Student: A tryptophan on one of the target's helices lies against several hydrophobic side chains of this 65-residue minibinder. The target sequence comes from a putative response regulator of Nitrospira.

Target: MAQAKILIVDDEVVVAEDIRRQLRALGYLVVGVVASGDEAVRLAGEHQPDLILMDIKLKGSMDGIDAARTIQSRYGTPVIYLTAFSDEETLERARETLPLAYLIKPFVSSDLRAALELALFRQRVSRISEQRGRWLEAVVLSMEDAVVTVDQQGRVTMLNPAAEGLTGWAQPDALGKAVQEVMVLLEPESGRPVPSPAIQVLRKGTPAGLGGRPFLLVSRNGHEHRITDSAAMIRDERGNPSGVVLVFRPVSA

Starting binder: SKEEELKDLVKNFDKPNALTKFVELLFSHSPGEFESILEKMTEKEIEWLEEFLENPDPEEVKRRR

Folding the sequences together gives this model.
Amino acid sequence: MAQAKILIVDDEVVVAEDIRRQLRALGYLVVGVVASGDEAVRLAGEHQPDLILMDIKLKGSMDGIDAARTIQSRYGTPVIYLTAFSDEETLERARETLPLAYLIKPFVSSDLRAALELALFRQRVSRISEQRGRWLEAVVLSMEDAVVTVDQQGRVTMLNPAAEGLTGWAQPDALGKAVQEVMVLLEPESGRPVPSPAIQVLRKGTPAGLGGRPFLLVSRNGHEHRITDSAAMIRDERGNPSGVVLVFRPVSA
Amino acid sequence: SKEEELKDLVKNFDKPNALTKFVELLFSHSPGEFESILEKMTEKEIEWLEEFLENPDPEEVKRRR
């Protein structure tokens, strides 16, 4: 694991040096020590630390809470507040910035270690969550299993290359079509049409599939493919339904 | 549960269907739900997930484990 970069913001020189010493003993890289909120904002941009230890009380026009608010807004850098005193009004202001931790000075090295580990873990989680969309898009384009998405009206919104191959539809031609037109499903024994699992998910709001048993997918050019699939609701940022994803693959007879 | 589903999947990233199952999971959970589940995972599970996301290849996962 690369050395995490920490910025220290405290106007008491003896305290700041003690913190620096503790951080170095714990294996962290101290990229700066500053005494004011304005300097903290500037160095957060310049050095791009992984985490900032921020004294709530700072001299000057910008206190530690104001500085943290600005840094989080501009850079997203997590902050741990340091405080010698904790009046209720100040703590309420600090809570509104949703910091990852507070440390009451003086603190022991184990308290500092625990706070840093938690804060860095949460930033790691946040980065994974932010990368999710880019990763999903790239993988869907390259994966061997076929993927089709539809909107809430059951109209196709996306086909990956594998789905184009199995359905016989190029994505531009399939966009906006009813999913039943693009994915023609038949029961193998009877040859009778099977309702699309996507429509079942839209109607019922619960996951659906073909029950693990194979069905026939009839491509646009008449070729038949024996497939299995699953279908699940797609949800937006707020957890509300926005469509359905179907994942399917060919299987042996 | 959702947490158990992702945790089980992370342990089985070396399996041939892992990529497909993970894609299905990502589509079926909102970004907020996904982040909430991640916060409940161990540091080791997060490490495995990060390694997989950088190079989603079951054979590469096998070599690392």

Tutor: That is Trp135. Residues we cite above 100 are the target's, and the rest are the binder's. All structures and binding outcomes here are computed, not measured. Each design is made from and compared with the best so far, the template.

Student: Does V23M/F34Y lose or gain affinity?

Tutor: It loses predicted affinity. Val23, in binder helix 2, rests against Trp135, Leu136 and Met143, while Phe34, in helix 3, meets Ser129 and Arg132. The variant cannot be placed reliably. Its larger side chains may crowd the interface, but neither change can be blamed alone.

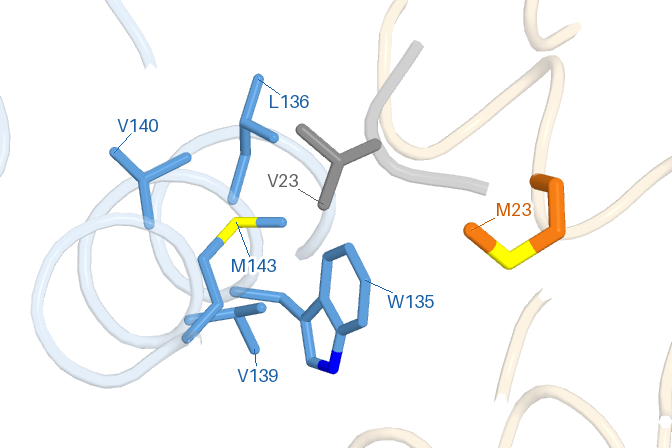
V23M laid onto the template's pose near target Trp135, Leu136 and Met143, with the old side chain gray, the new orange and target residues blue. Each close-up shows one of several predicted models, with close polar atoms joined by dashes; a bond that most other predictions lack is treated as absent in the text.

Student: Should I prioritize L38Y?

Tutor: No, predicted binding falls. Leu38, in helix 3, touches Val125 and Ile128. With tyrosine the pose is uncertain, so I can only infer that the ring is too bulky there.

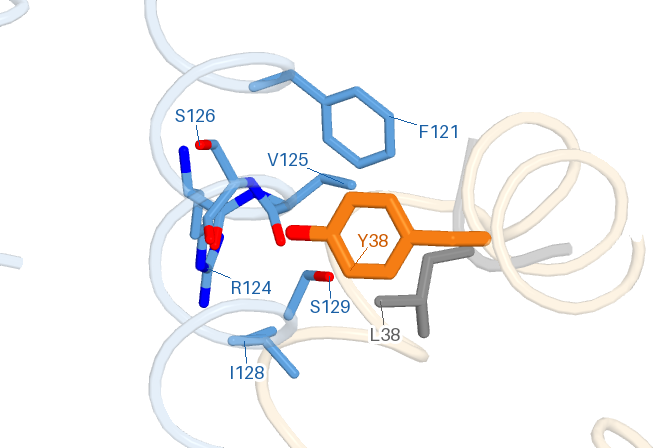
L38Y laid onto the template's pose near target Val125 and Ile128.

Student: Does L38V give the target a stronger partner?

Tutor: Yes, a far stronger one in the prediction. Valine keeps both of leucine's contacts, while Glu35 now reaches Val125, and Glu39 reaches Phe121 and Val125. The shorter side chain may let helix 3 settle closer. This becomes the template.

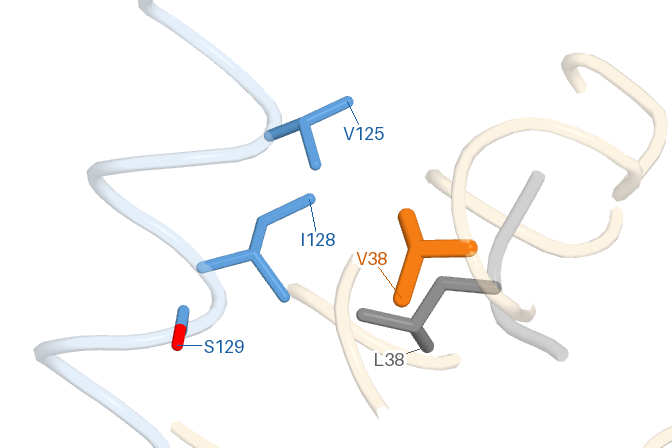
L38V beside target Val125, Ile128 and Ser129.

Student: Is it true that E24I leaves binding unaffected?

Tutor: Yes, essentially, as modelled. Glu24, in helix 2, hydrogen-bonds to Ser230 and touches Val247 on the target's strands. Isoleucine keeps only Val247, and Leu19 loses Met143. The hydrogen bond seems dispensable, but the template stays.

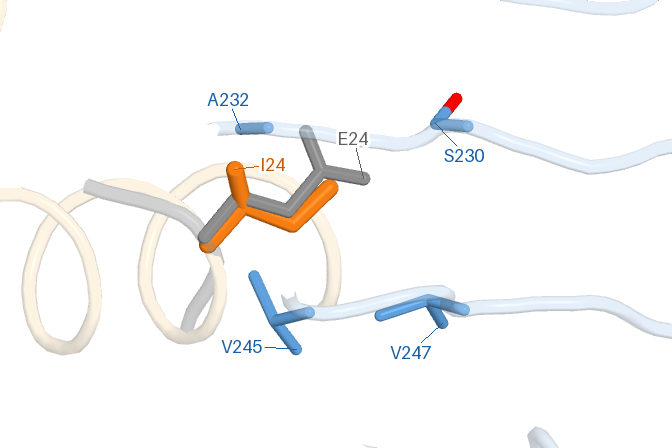
E24I beside target Ser230 and Val247.

Student: Does H29M improve or worsen binding?

Tutor: It improves predicted binding. In the current template, loop residue His29 only grazes Arg132. Met29 makes a backbone hydrogen bond to it, although Leu19 loses Met143. Methionine may help indirectly, by letting the loop sit better. We carry it forward.

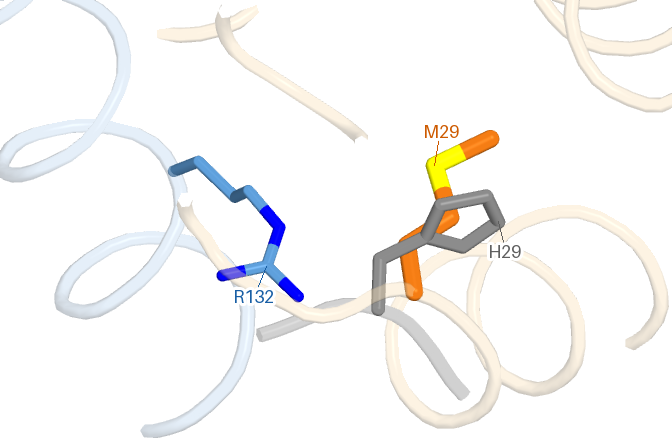
H29M beside target Arg132.

Student: Is T20A/F52I enhancing, neutral or detrimental for affinity?

Tutor: Enhancing, by prediction. Thr20, in helix 2, hydrogen-bonds to Asp145 and leans on Val247, whereas alanine merely brushes that area. In helix 4, Ile52 keeps Phe52's contact with Trp135 and adds a backbone hydrogen bond to it. Leu19 regains Met143, Glu24 trades Val247 for Ala232, and Pro56 loses Ala138. Smaller side chains may ease the fit, though neither change can be credited alone. Both enter the template.

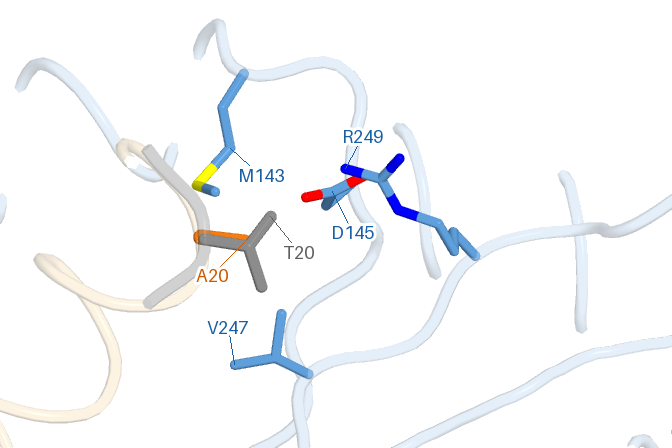
T20A beside target Met143, Asp145, Val247 and Arg249.

Student: Does V23L gain or lose affinity against that template?

Tutor: It is predicted to lose affinity. Valine touches Trp135, Leu136 and Met143, but leucine keeps only Met143. Asn17 also loses its hydrogen bond to Arg249, and Phe27 its contact with Thr149. A longer side chain probably pushes helix 2 out of place, which would also fit the earlier methionine design.

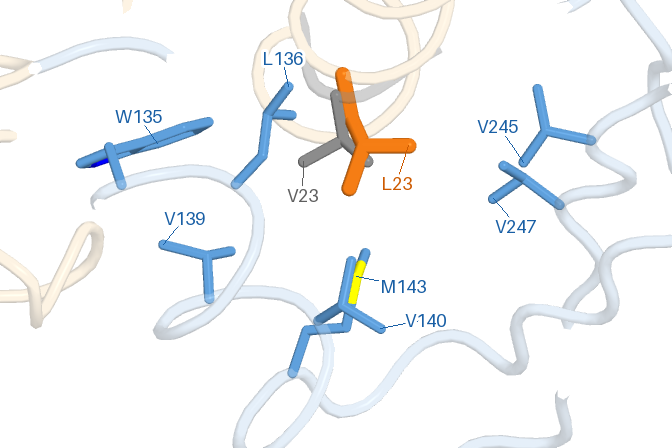
V23L beside target Trp135, Leu136 and Met143.

Student: Does F22M/E39I deserve priority?

Tutor: Not particularly, since computed binding is about unchanged. Met22, in helix 2, meets Trp135 as phenylalanine does. Ile39, in helix 3, meets Phe121 and Val125 as glutamate does. Phe27 gains a backbone hydrogen bond with Arg235 and Val38 picks up Ile128, without evident benefit. We keep the template.

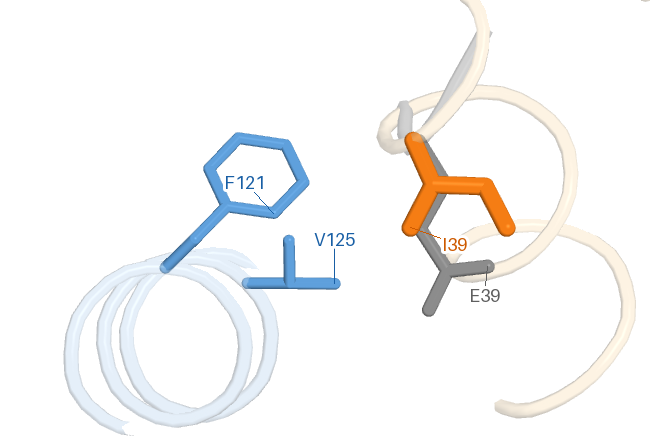
E39I beside target Phe121 and Val125.

Student: Would F27Y make a stronger partner?

Tutor: No, an equivalent one is predicted. Phe27, in helix 2, nestles between target helix and strands, against Leu136, Val140, Thr149, Ile234 and Val245. Tyrosine keeps them all and adds the backbone bond with Arg235. Its hydroxyl appears tolerated, but phenylalanine stays.

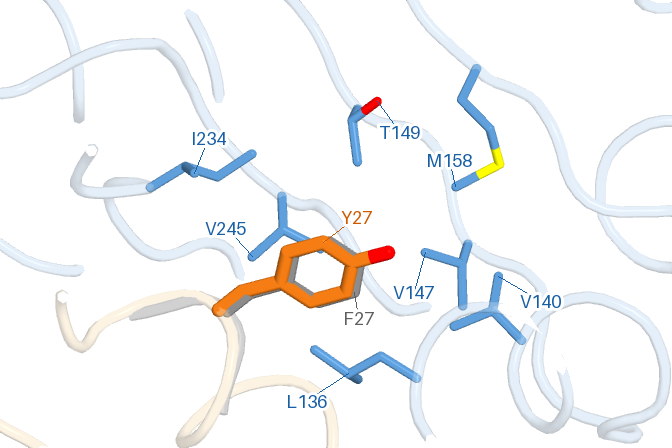
F27Y among target Leu136, Val140, Thr149, Ile234 and Val245.

Student: Would F27M leave binding unaffected?

Tutor: Yes, predicted binding hardly moves. Methionine keeps Leu136 and Val245, loses the ring's other contacts and finds Val147. Elsewhere, Ala20 gains Asp145, Glu24 gains Val247 and Val38 gains Ile128. A long, flexible hydrophobic chain can apparently stand in for the ring, though the template stands.

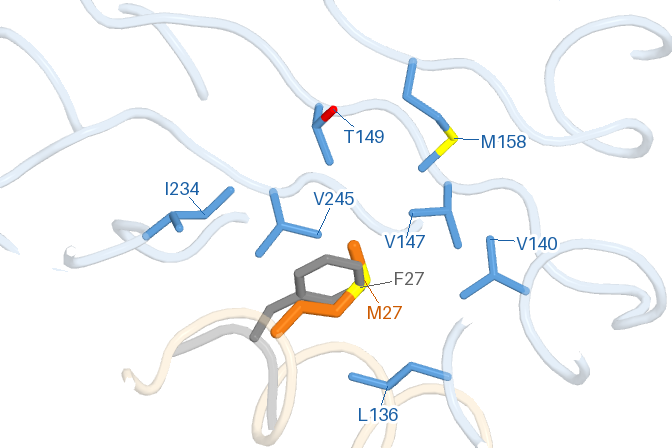
F27M among target Leu136, Val147 and Val245.

Student: Can you tell me whether L53I improves or worsens binding?

Tutor: Neither, as modelled. Leu53, in helix 4, lies against Gln131, Arg132 and Trp135, with a backbone hydrogen bond to Gln131. Isoleucine swaps Arg132 for Ile128, and the Phe27 backbone bond with Arg235 appears. It looks like an even trade, so leucine remains.

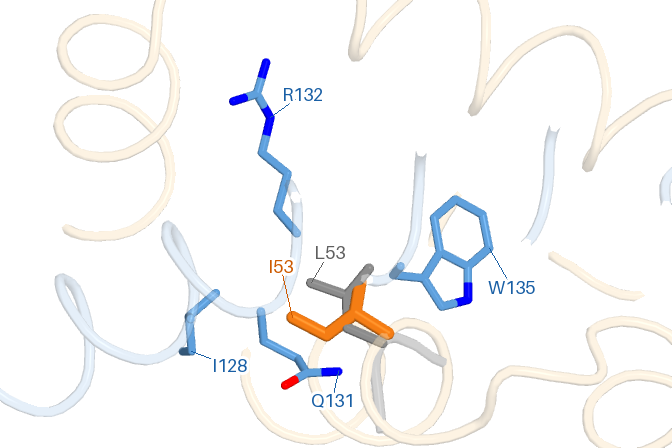
L53I beside target Ile128, Gln131, Arg132 and Trp135.

Student: How would you classify the effect of E24Y/F27V?

Tutor: Detrimental to predicted affinity. Tyr24 replaces glutamate's hydrogen bond to Ser230 with one to the Ala231 backbone, and lies along Ser230 to Ala232. Val27 loses the ring's contacts with Val140 and Thr149, while Val38 gains Ile128. Valine may underfill the pocket at 27, but tyrosine could also be responsible. Neither is kept.

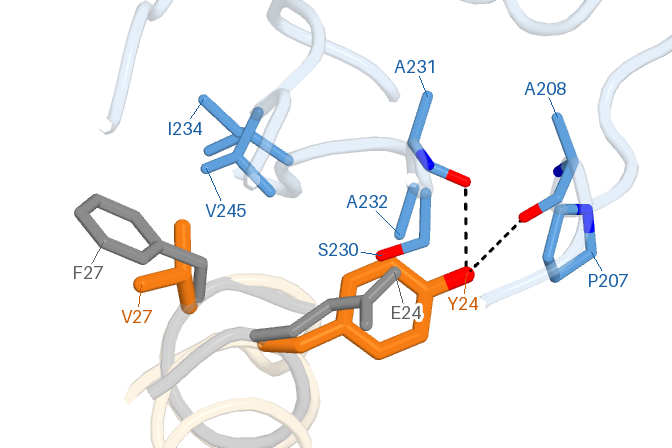
E24Y/F27V beside target Ser230, Ala231, Ala232, Ile234 and Val245.

Student: Is S30L a stronger partner than the template?

Tutor: No, it is computed to be equivalent. Ser30, in the loop, only skims the target. Leucine rests on Arg235, Asp236 and Glu237, while Phe27 loses Ile234. Such charged neighbors probably offer a hydrophobic side chain little, and serine stays.

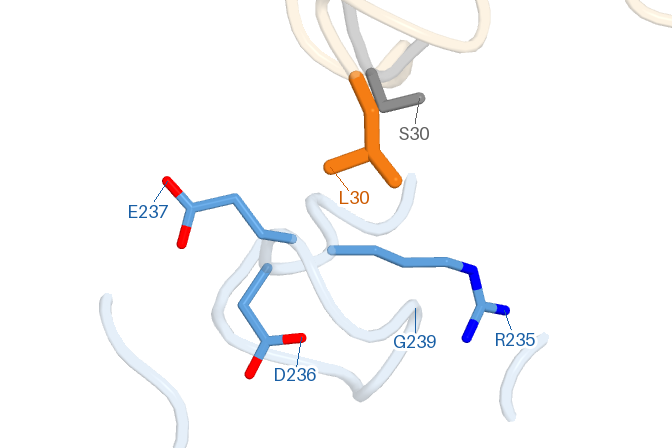
S30L beside target Arg235, Asp236 and Glu237.

Student: Is it true that L53M makes no difference to binding?

Tutor: Yes, essentially none is predicted. Methionine retains leucine's packing with Gln131, Arg132 and Trp135, which may be what matters. The backbone bond to Gln131 goes, and Phe27 gains one with Arg235. The template is unchanged.

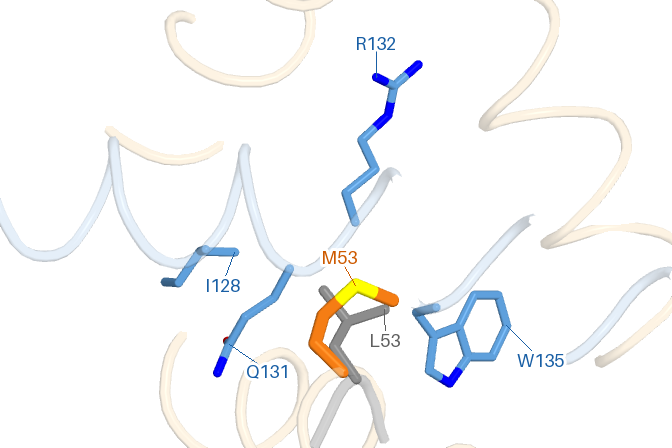
L53M beside target Gln131, Arg132 and Trp135.

Student: Does S30N improve or worsen binding?

Tutor: Neither, it looks neutral in the prediction. Where serine scarcely makes contact, asparagine hydrogen-bonds to the Asp236 backbone and touches Glu237, while Pro31 loses Glu237. Gain and loss may cancel, and the change is not adopted.

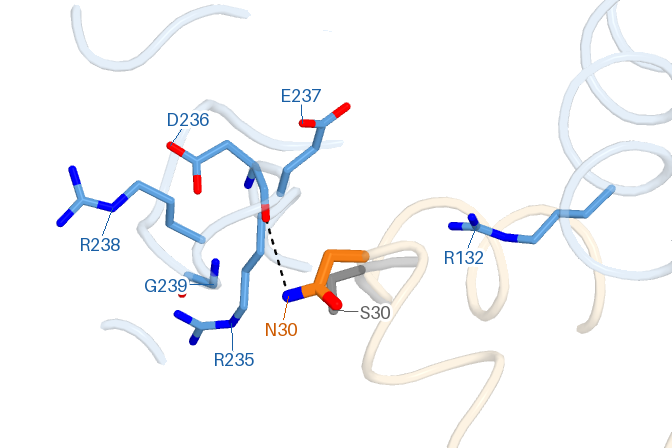
S30N beside target Asp236 and Glu237.

Student: Which design is best overall?

Tutor: The one carrying T20A/H29M/L38V/F52I, which is predicted to bind far better than the start.

Final binder: SKEEELKDLVKNFDKPNALAKFVELLFSMSPGEFESIVEKMTEKEIEWLEEILENPDPEEVKRRR

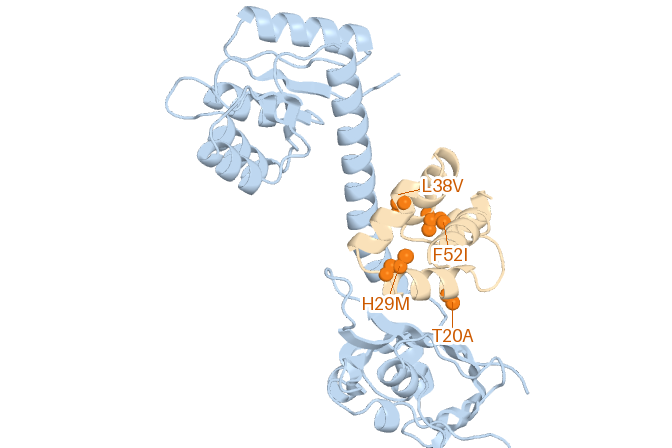
The final complex, with the target pale blue, the binder pale orange and the T20A/H29M/L38V/F52I side chains as orange spheres.

Student: So what does this target want from a binder?

Tutor: The predictions favor hydrophobic cover around Trp135, supplied by binder Leu19, Phe22, Val23, Leu26, Ile52 and Leu53. Position 27 suits a large, mostly nonpolar side chain reaching Leu136 and Val245, whether phenylalanine, tyrosine or methionine. Around this core, Leu26 and Met29 make backbone hydrogen bonds to Arg132, and Glu43 and Glu50 form salt bridges with Arg124.

They also favor compact valines at 23 and 38, methionine at 29, and Ala20 together with Ile52. Position 53 accepts similar hydrophobic residues, and extra contacts at 30 bring no predicted gain. Avoid larger side chains at 23 and 38, and be wary of shrinking 27 to valine, at least alongside Tyr24.